The binder covered a mostly helical surface of a DUF3562 domain-containing protein from Mycobacteriaceae, where hydrophobic side chains and an adjoining loop lay among charged, mainly basic residues. None of these binders was made or assayed, so all structures and binding effects are predictions.

Target sequence: MPPRAGISEQTRIAEIERRLMEQFPGISIEVLDAAVREHHSRFQASPIRDFIPLLVEKRVRQELAEASLSHPVA

Starting antibody Fv: VH: QITLKESGPTLVKPTQTLTLTCTFSGFSLSTVKIGVSWIRQPPGKALEWLASIFLFDFKSNNPSLKSRLTVTKDTSKNQVVLTMTNMDPVDTATYYCARTEVDEDGTARITIWGQGTLVTVSS VL: DIQMTQSPSSLSTSVGDRVTITCRASQDIYNSLAWYQQKPGKAPKLLIYAADNLESGVASRFSGSGSGTDFTFTISSLQPEDVATYFCQQSASIRSTFGQGTKLEIK

The predicted pose of the binder on its target:
Amino acid sequence: MPPRAGISEQTRIAEIERRLMEQFPGISIEVLDAAVREHHSRFQASPIRDFIPLLVEKRVRQELAEASLSHPVA
Amino acid sequence: QITLKESGPTLVKPTQTLTLTCTFSGFSLSTVKIGVSWIRQPPGKALEWLASIFLFDFKSNNPSLKSRLTVTKDTSKNQVVLTMTNMDPVDTATYYCARTEVDEDGTARITIWGQGTLVTVSS
Amino acid sequence: DIQMTQSPSSLSTSVGDRVTITCRASQDIYNSLAWYQQKPGKAPKLLIYAADNLESGVASRFSGSGSGTDFTFTISSLQPEDVATYFCQQSASIRSTFGQGTKLEIK
């Protein structure tokens, strides 16, 4: 079996989720996990993979920032 | 105006650790798709990518150099530091730091290069 | 690693001539290729990215083409200030690799 390109990618995606939970404590794990999976899945067909985790974190952070502006933390 | 400048020793002895600092201005590492890369060019040879660092602790080192490389950043000082252990004469090269931009399709390009610093590894 | 084979290694031609330099990748890199110019003693400069996009502020005589594994860099009419080494870079991976460069001189 050739090495799977996604082993390091999966680890980087998991690190994103952990990091964002620490930095955005007002957001539930369920919301964050859904956002990460949704944005990650949009790259499912992309053949160029090395920067996908960076782009996923960018998009998730944008979504979280927009949600924060629309739903002030109480 | 965007600039990057490499600083550090120009002569090191075999087995010593090289530490190079990239100081940049005109941009910061607070923008997701902007990073800093280290690239070297041995005299008369092709350029070789060494390491890159982006926001969110997203970083990567050239696997052919494995654990010899460490790249870190200090965003408050607009600095990135490359550490390379166990230097050898074959590591003699001009070392560059450079601003790297990643597009939405995941393709990177080096938008601005530093002037480079020649590091000679010799007894 | 993705190997980049650049040709020719050197080229000498006249002002006003059309210059063509090629790069071949060892595997499909789609359009993820950049071209750089480096003058002696100076930092490299980005000219072309994503195979055929001219970087802002770069003269229109420079162009690029290709996709997949075969890429071409062209200077439509060589100028004296274009004396430099030109090299390609695949950017399909964070572990970028570079062509060995083409030294361009004027006769």

Numbering runs sequentially along each chain rather than following an antibody scheme. Binder residues carry VH or VL, and unprefixed residues belong to the target. Each step modified the template, the best design so far.

## Step 1

In VH F56→N + VL Y30→F + VL R95→Y, the original phenylalanine lay against L54, E57 and R61, the tyrosine covered P47 and I48, and the arginine grazed D50. The variant scored far below the template. No reliable pose emerged to show which substitution was responsible.

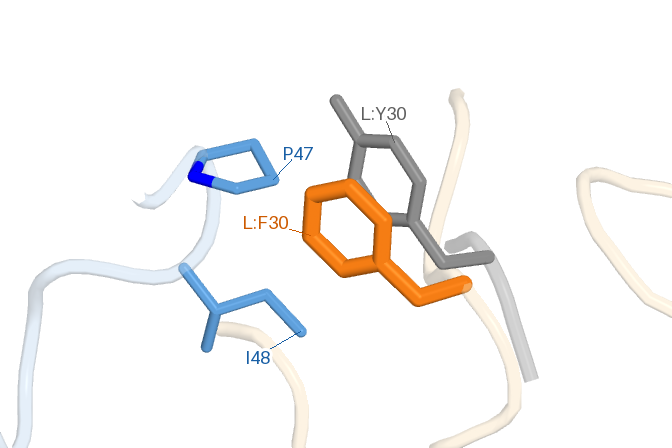
VL Y30→F overlaid on the earlier pose, with the old side chain gray, the new one orange, and target P47 and I48 blue. Only one of the repeated predictions is pictured each time, with dashes for its possible hydrogen bonds; a bond that most other predictions lack is treated as absent in the text.

## Step 2

VH G106→W enlarged a CDR-H3 glycine that brushed I48, F51 and L55. This was predicted to impair binding severely. The pose was uncertain, but tryptophan was plausibly too bulky for the space.

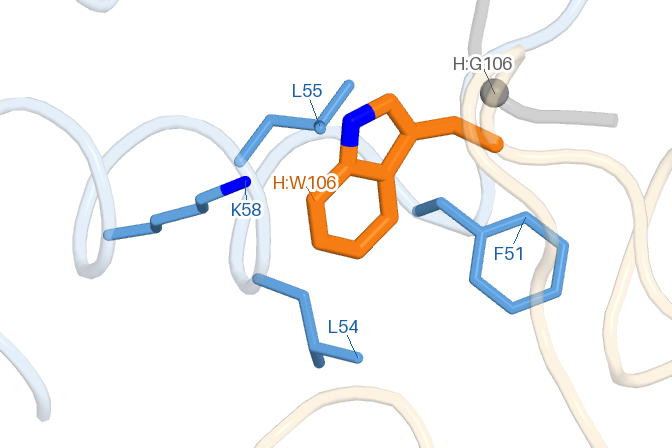
VH G106→W with F51, L54, L55 and K58.

## Step 3

VH F56→Y + VL Y30→M + VL I94→Y replaced both rings from step 1, plus an isoleucine that rested on D50 and F51 and hydrogen-bonded to D50 through its backbone. Predicted affinity was lower. Without a dependable pose, the cause remained open.

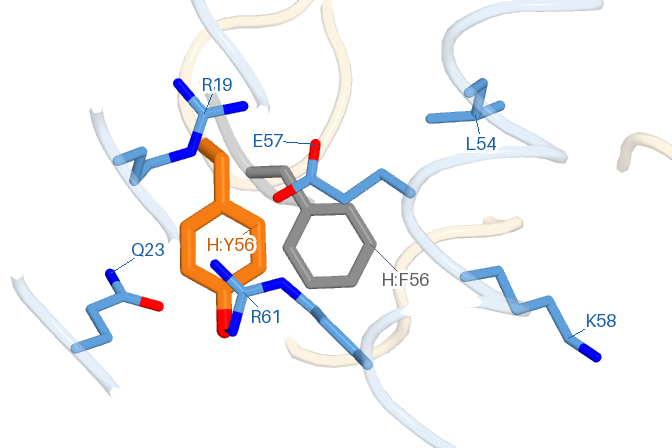
VH F56→Y with L54, E57 and R61.

## Step 4

Before VH F54→R + VH F58→M + VH T107→V, both CDR-H2 phenylalanines covered F51 and L54, VH F58 also met R12, and the threonine skimmed I48. The variant came out far behind in the prediction. Its placement was unresolved, though stripping two rings from a hydrophobic patch was probably costly.

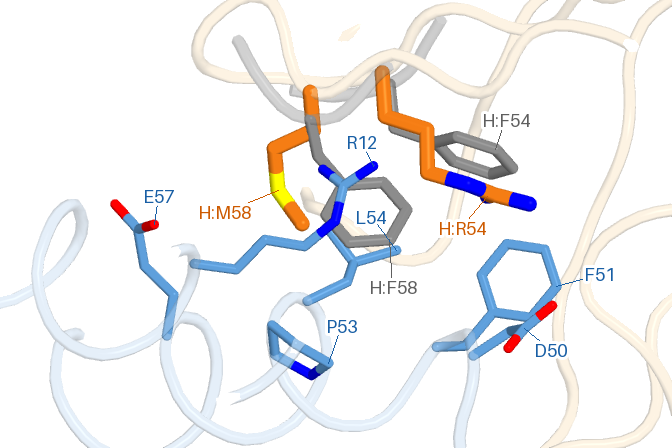
VH F54→R + VH F58→M overlaid on the earlier pose near R12, F51 and L54.

## Step 5

VH F56→H + VH F58→I + VH E104→D altered two rings on L54 and shortened a glutamate that formed salt bridges with K58 and R59. The set was predicted to destabilize the complex greatly. Reduced hydrophobic coverage may have contributed, but the new contacts were uncertain.

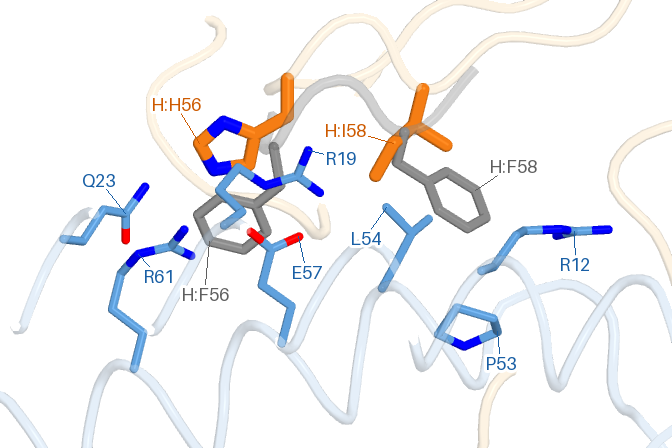
VH F56→H + VH F58→I with R12, L54, E57 and R61.

## Step 6

VH F58→R + VH G106→D + VL Y30→S changed the ring on R12, F51 and L54, the glycine near L55, and the tyrosine on P47 and I48. Predicted affinity was much lower. No pose was trustworthy, but placing charges against hydrophobic surface would be expected to carry a desolvation cost.

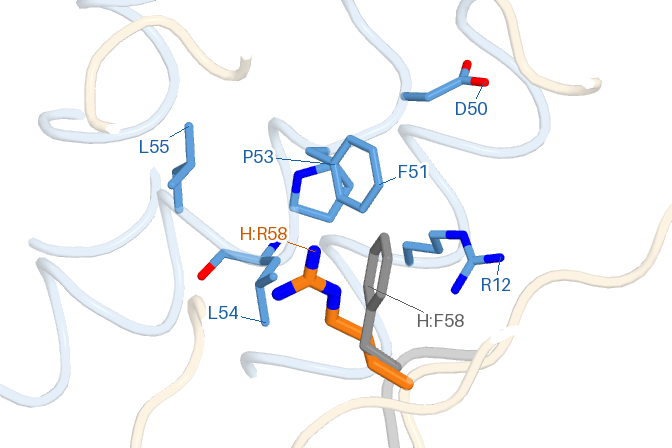
VH F58→R overlaid on the earlier pose near R12, F51 and L54.

## Step 7

In VH S60→A + VH G106→L + VL S93→T, the VH serine had no lasting contact, the glycine brushed I48, F51 and L55, and the VL serine hydrogen-bonded to D50. The combination was predicted to improve binding, and all three substitutions entered the template.

VH L106 nestled among F43, I48, I52 and L55. VH A60 only grazed R12, while VL T93 stayed near D50 without the hydrogen bond. Filling the hydrophobic pocket was the likeliest benefit, although leucine was never tried alone.

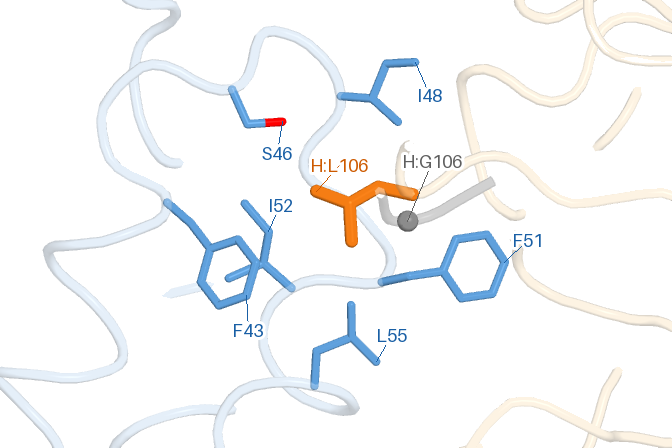
VH G106→L with F43, I48, I52 and L55.

## Step 8

VH F56→D + VL A92→M + VL I94→Y replaced the ring along L54, E57, K58 and R61, an alanine just reaching I48, and the isoleucine on D50 and F51. The result scored far below the template and had no reliable pose. It shared VL I94→Y with step 3, suggesting, without proving, that tyrosine fitted poorly there.

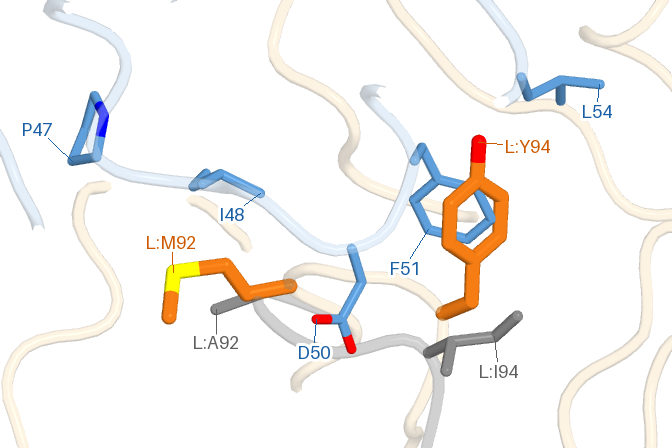
VL A92→M + VL I94→Y overlaid on the earlier pose near I48, D50 and F51.

## Step 9

VH F58→Y + VH D103→S + VL Y30→G involved the ring on R12, F51, P53 and L54, an aspartate without stable contacts, and the tyrosine on P47 and I48. This design came out behind in the prediction.

VH Y58 hydrogen-bonded to the D50 backbone but left F51 and P53, VH S103 grazed L55, and VL G30 lost the loop. Elsewhere, VH V32 and VH K33 gained packing, while the VH K59 backbone bond to R12 and VL I94 packing on D50 disappeared. The losses apparently outweighed the gains.

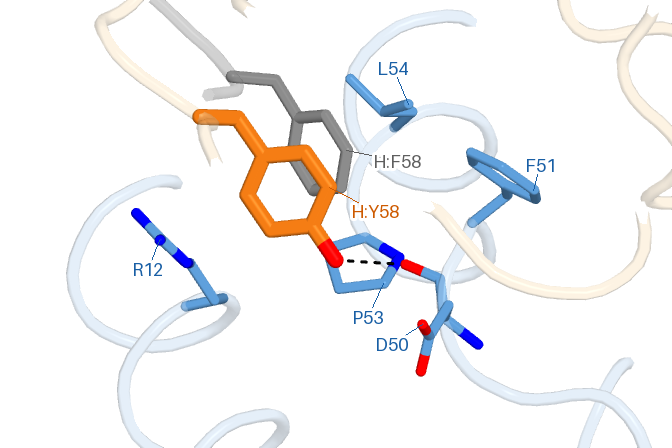
VH F58→Y with R12, D50, F51 and L54.

## Step 10

VH F58→Y + VH L106→M + VH A108→V changed the same ring, the pocket leucine and an alanine on F51. Predicted affinity was far lower. With no dependable pose, one tentative explanation was that flexible methionine filled the pocket less well than leucine.

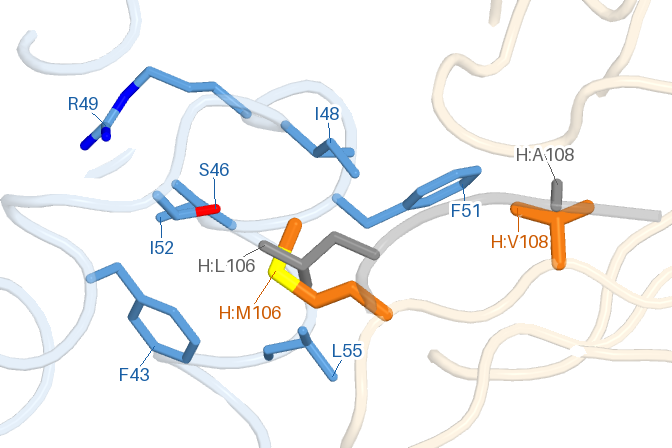
VH L106→M + VH A108→V with F43, I48, F51 and L55.

## Step 11

Before VH K33→D + VH A108→V + VL A92→F, the lysine brushed L55, the VH alanine sat on F51, and the VL alanine grazed I48. Together the substitutions were predicted to stabilize the complex greatly, and all were carried forward.

VH D33 formed a salt bridge with K58, VH V108 stayed on F51, and VL F92 covered P47 and I48, taking over the latter from VL Y30. Complementary charge and fuller loop coverage probably helped, though their shares could not be separated.

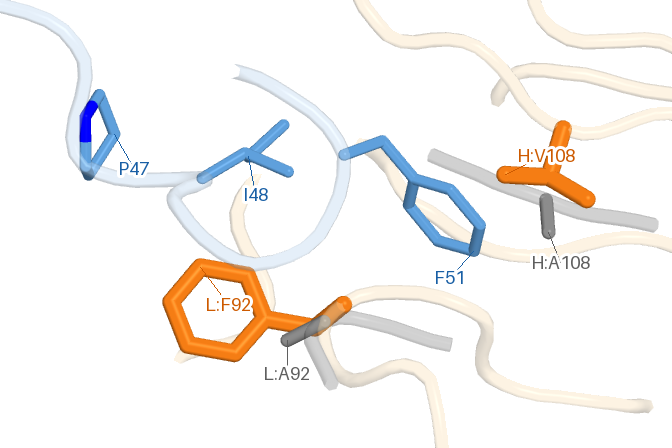
VL A92→F + VH A108→V with P47, I48 and F51.

## Step 12

VH F56→E removed a ring that now lay against R19, E57 and R61. Predicted affinity was essentially unchanged, and the template was kept. The glutamate found no stable partner, but VH L55 settled on L54 and VH D57 paired with R19, perhaps compensating.

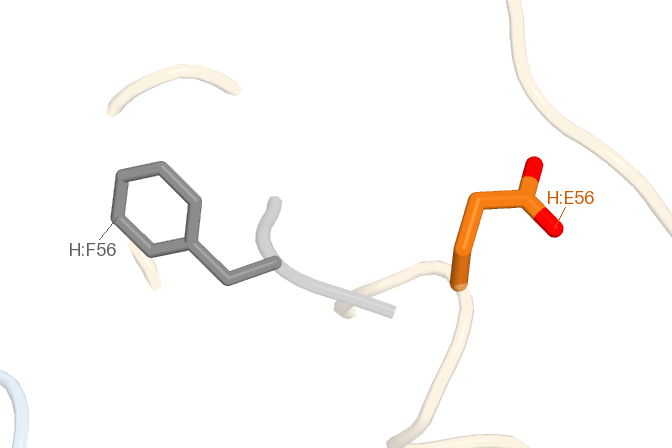
VH F56→E, with the old binder overlaid on the new pose and no target residue close enough to draw.

## Step 13

VL R95→T replaced a CDR-L3 arginine that had no persistent target contact. The variant scored above the template and succeeded it. Threonine made no lasting contact either, so the contacts did not explain the gain.

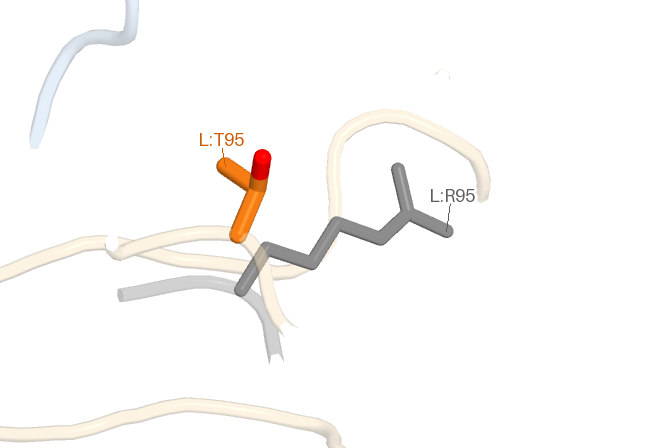
VL R95→T, with no target residue close enough to draw.

## Step 14

VH F56→R + VH K59→L + VL I94→V exchanged the ring on R19, E57 and R61, a lysine skimming R12, and the isoleucine on D50 and F51. They were predicted to impair binding sharply.

VH R56 formed a salt bridge with E57 but sat close to the positive R61. VH L59 brushed the target's N-terminus, VL V94 kept the isoleucine's contacts, and VH F58 left P53. Charge repulsion was one plausible contributor.

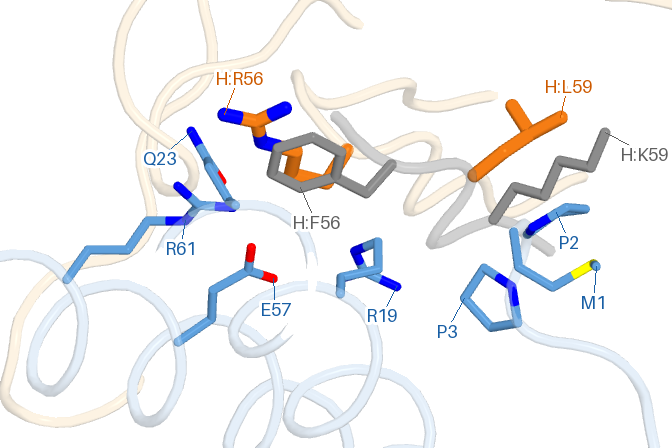
VH F56→R + VH K59→L with M1, P2, P3, E57 and R61.

## Step 15

VH F58→Y alone added a hydroxyl to the ring on R12, F51, P53 and L54. It scored about level with the template and was not retained. A new hydrogen bond to the D50 backbone seemingly offset lost F51 packing. This pointed toward the accompanying substitutions in steps 9 and 10, although the template had since changed.

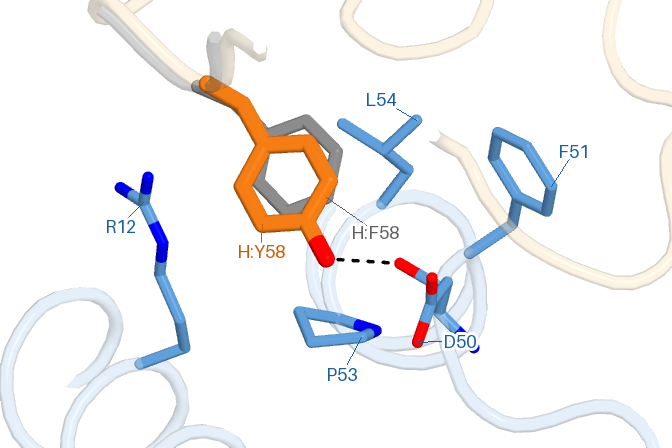
VH F58→Y with D50, F51, P53 and L54.

## Step 16

VH F58→R + VH L106→V + VH V108→D altered three side chains surrounding F51. The design came out far behind in the prediction. Its pose was unresolved, but burying charges and shortening the pocket residue could both have hurt.

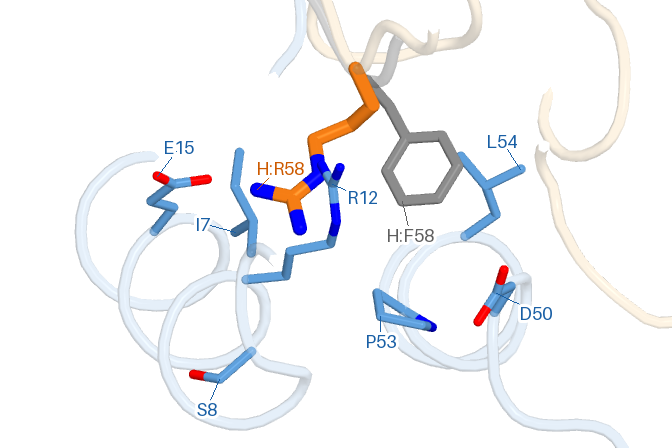
VH F58→R overlaid on the earlier pose near R12, D50, P53 and L54.

## Step 17

In VH D103→G + VH E104→A + VL S32→Y, the aspartate had grazed L55, the glutamate had paired with K58, and the serine had brushed I48. Predicted affinity hardly moved, so the template stood. VH G103 and VH A104 made only glancing contacts, while VL Y32 lay against I48, possibly making up for the lost salt bridge.

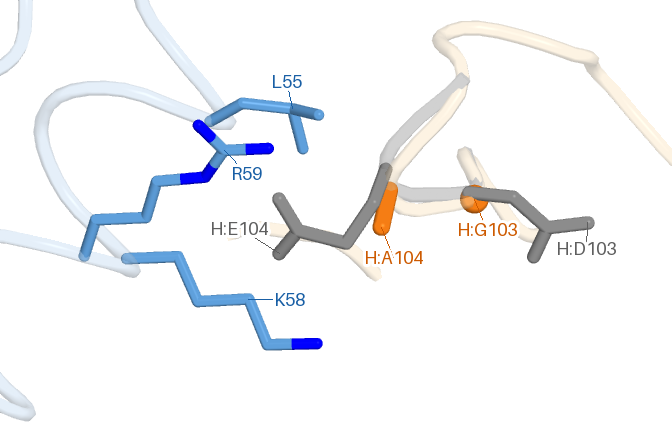
VH D103→G + VH E104→A with L55, K58 and R59.

## The resulting design

The best design came from step 13 and scored far above the start. It carried VH K33→D + VH S60→A + VH G106→L + VH A108→V + VL A92→F + VL S93→T + VL R95→T.

Final sequence: VH: QITLKESGPTLVKPTQTLTLTCTFSGFSLSTVDIGVSWIRQPPGKALEWLASIFLFDFKANNPSLKSRLTVTKDTSKNQVVLTMTNMDPVDTATYYCARTEVDEDLTVRITIWGQGTLVTVSS VL: DIQMTQSPSSLSTSVGDRVTITCRASQDIYNSLAWYQQKPGKAPKLLIYAADNLESGVASRFSGSGSGTDFTFTISSLQPEDVATYFCQQSFTITSTFGQGTKLEIK

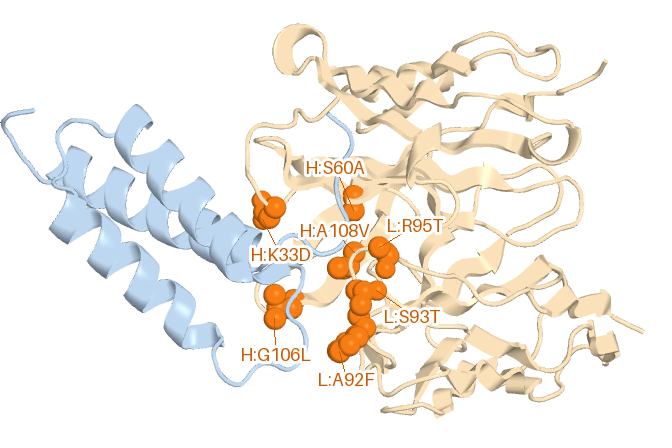
The final complex, with the target pale blue, the binder pale orange and side chains differing from the start as orange spheres.

The predictions favored hydrophobic coverage of F51 and L54, using aromatic rings at VH 54 and VH 58 and small aliphatic side chains at VH 102 and VH 108. They also favored designs with leucine at VH 106 in the neighboring pocket, rings at VL 30 and VL 92 over the P47–I48 loop, and isoleucine at VL 94, its backbone bonded to D50. Acidic residues at VH 33 and VH 104 complemented K58, although the latter appeared replaceable, as did VH F56.

The clearest thing to avoid was tryptophan at VH 106. On the weaker evidence of combined substitutions, the predictions also disfavored charges in the hydrophobic center, tyrosine at VL 94, and a positive side chain beside R61.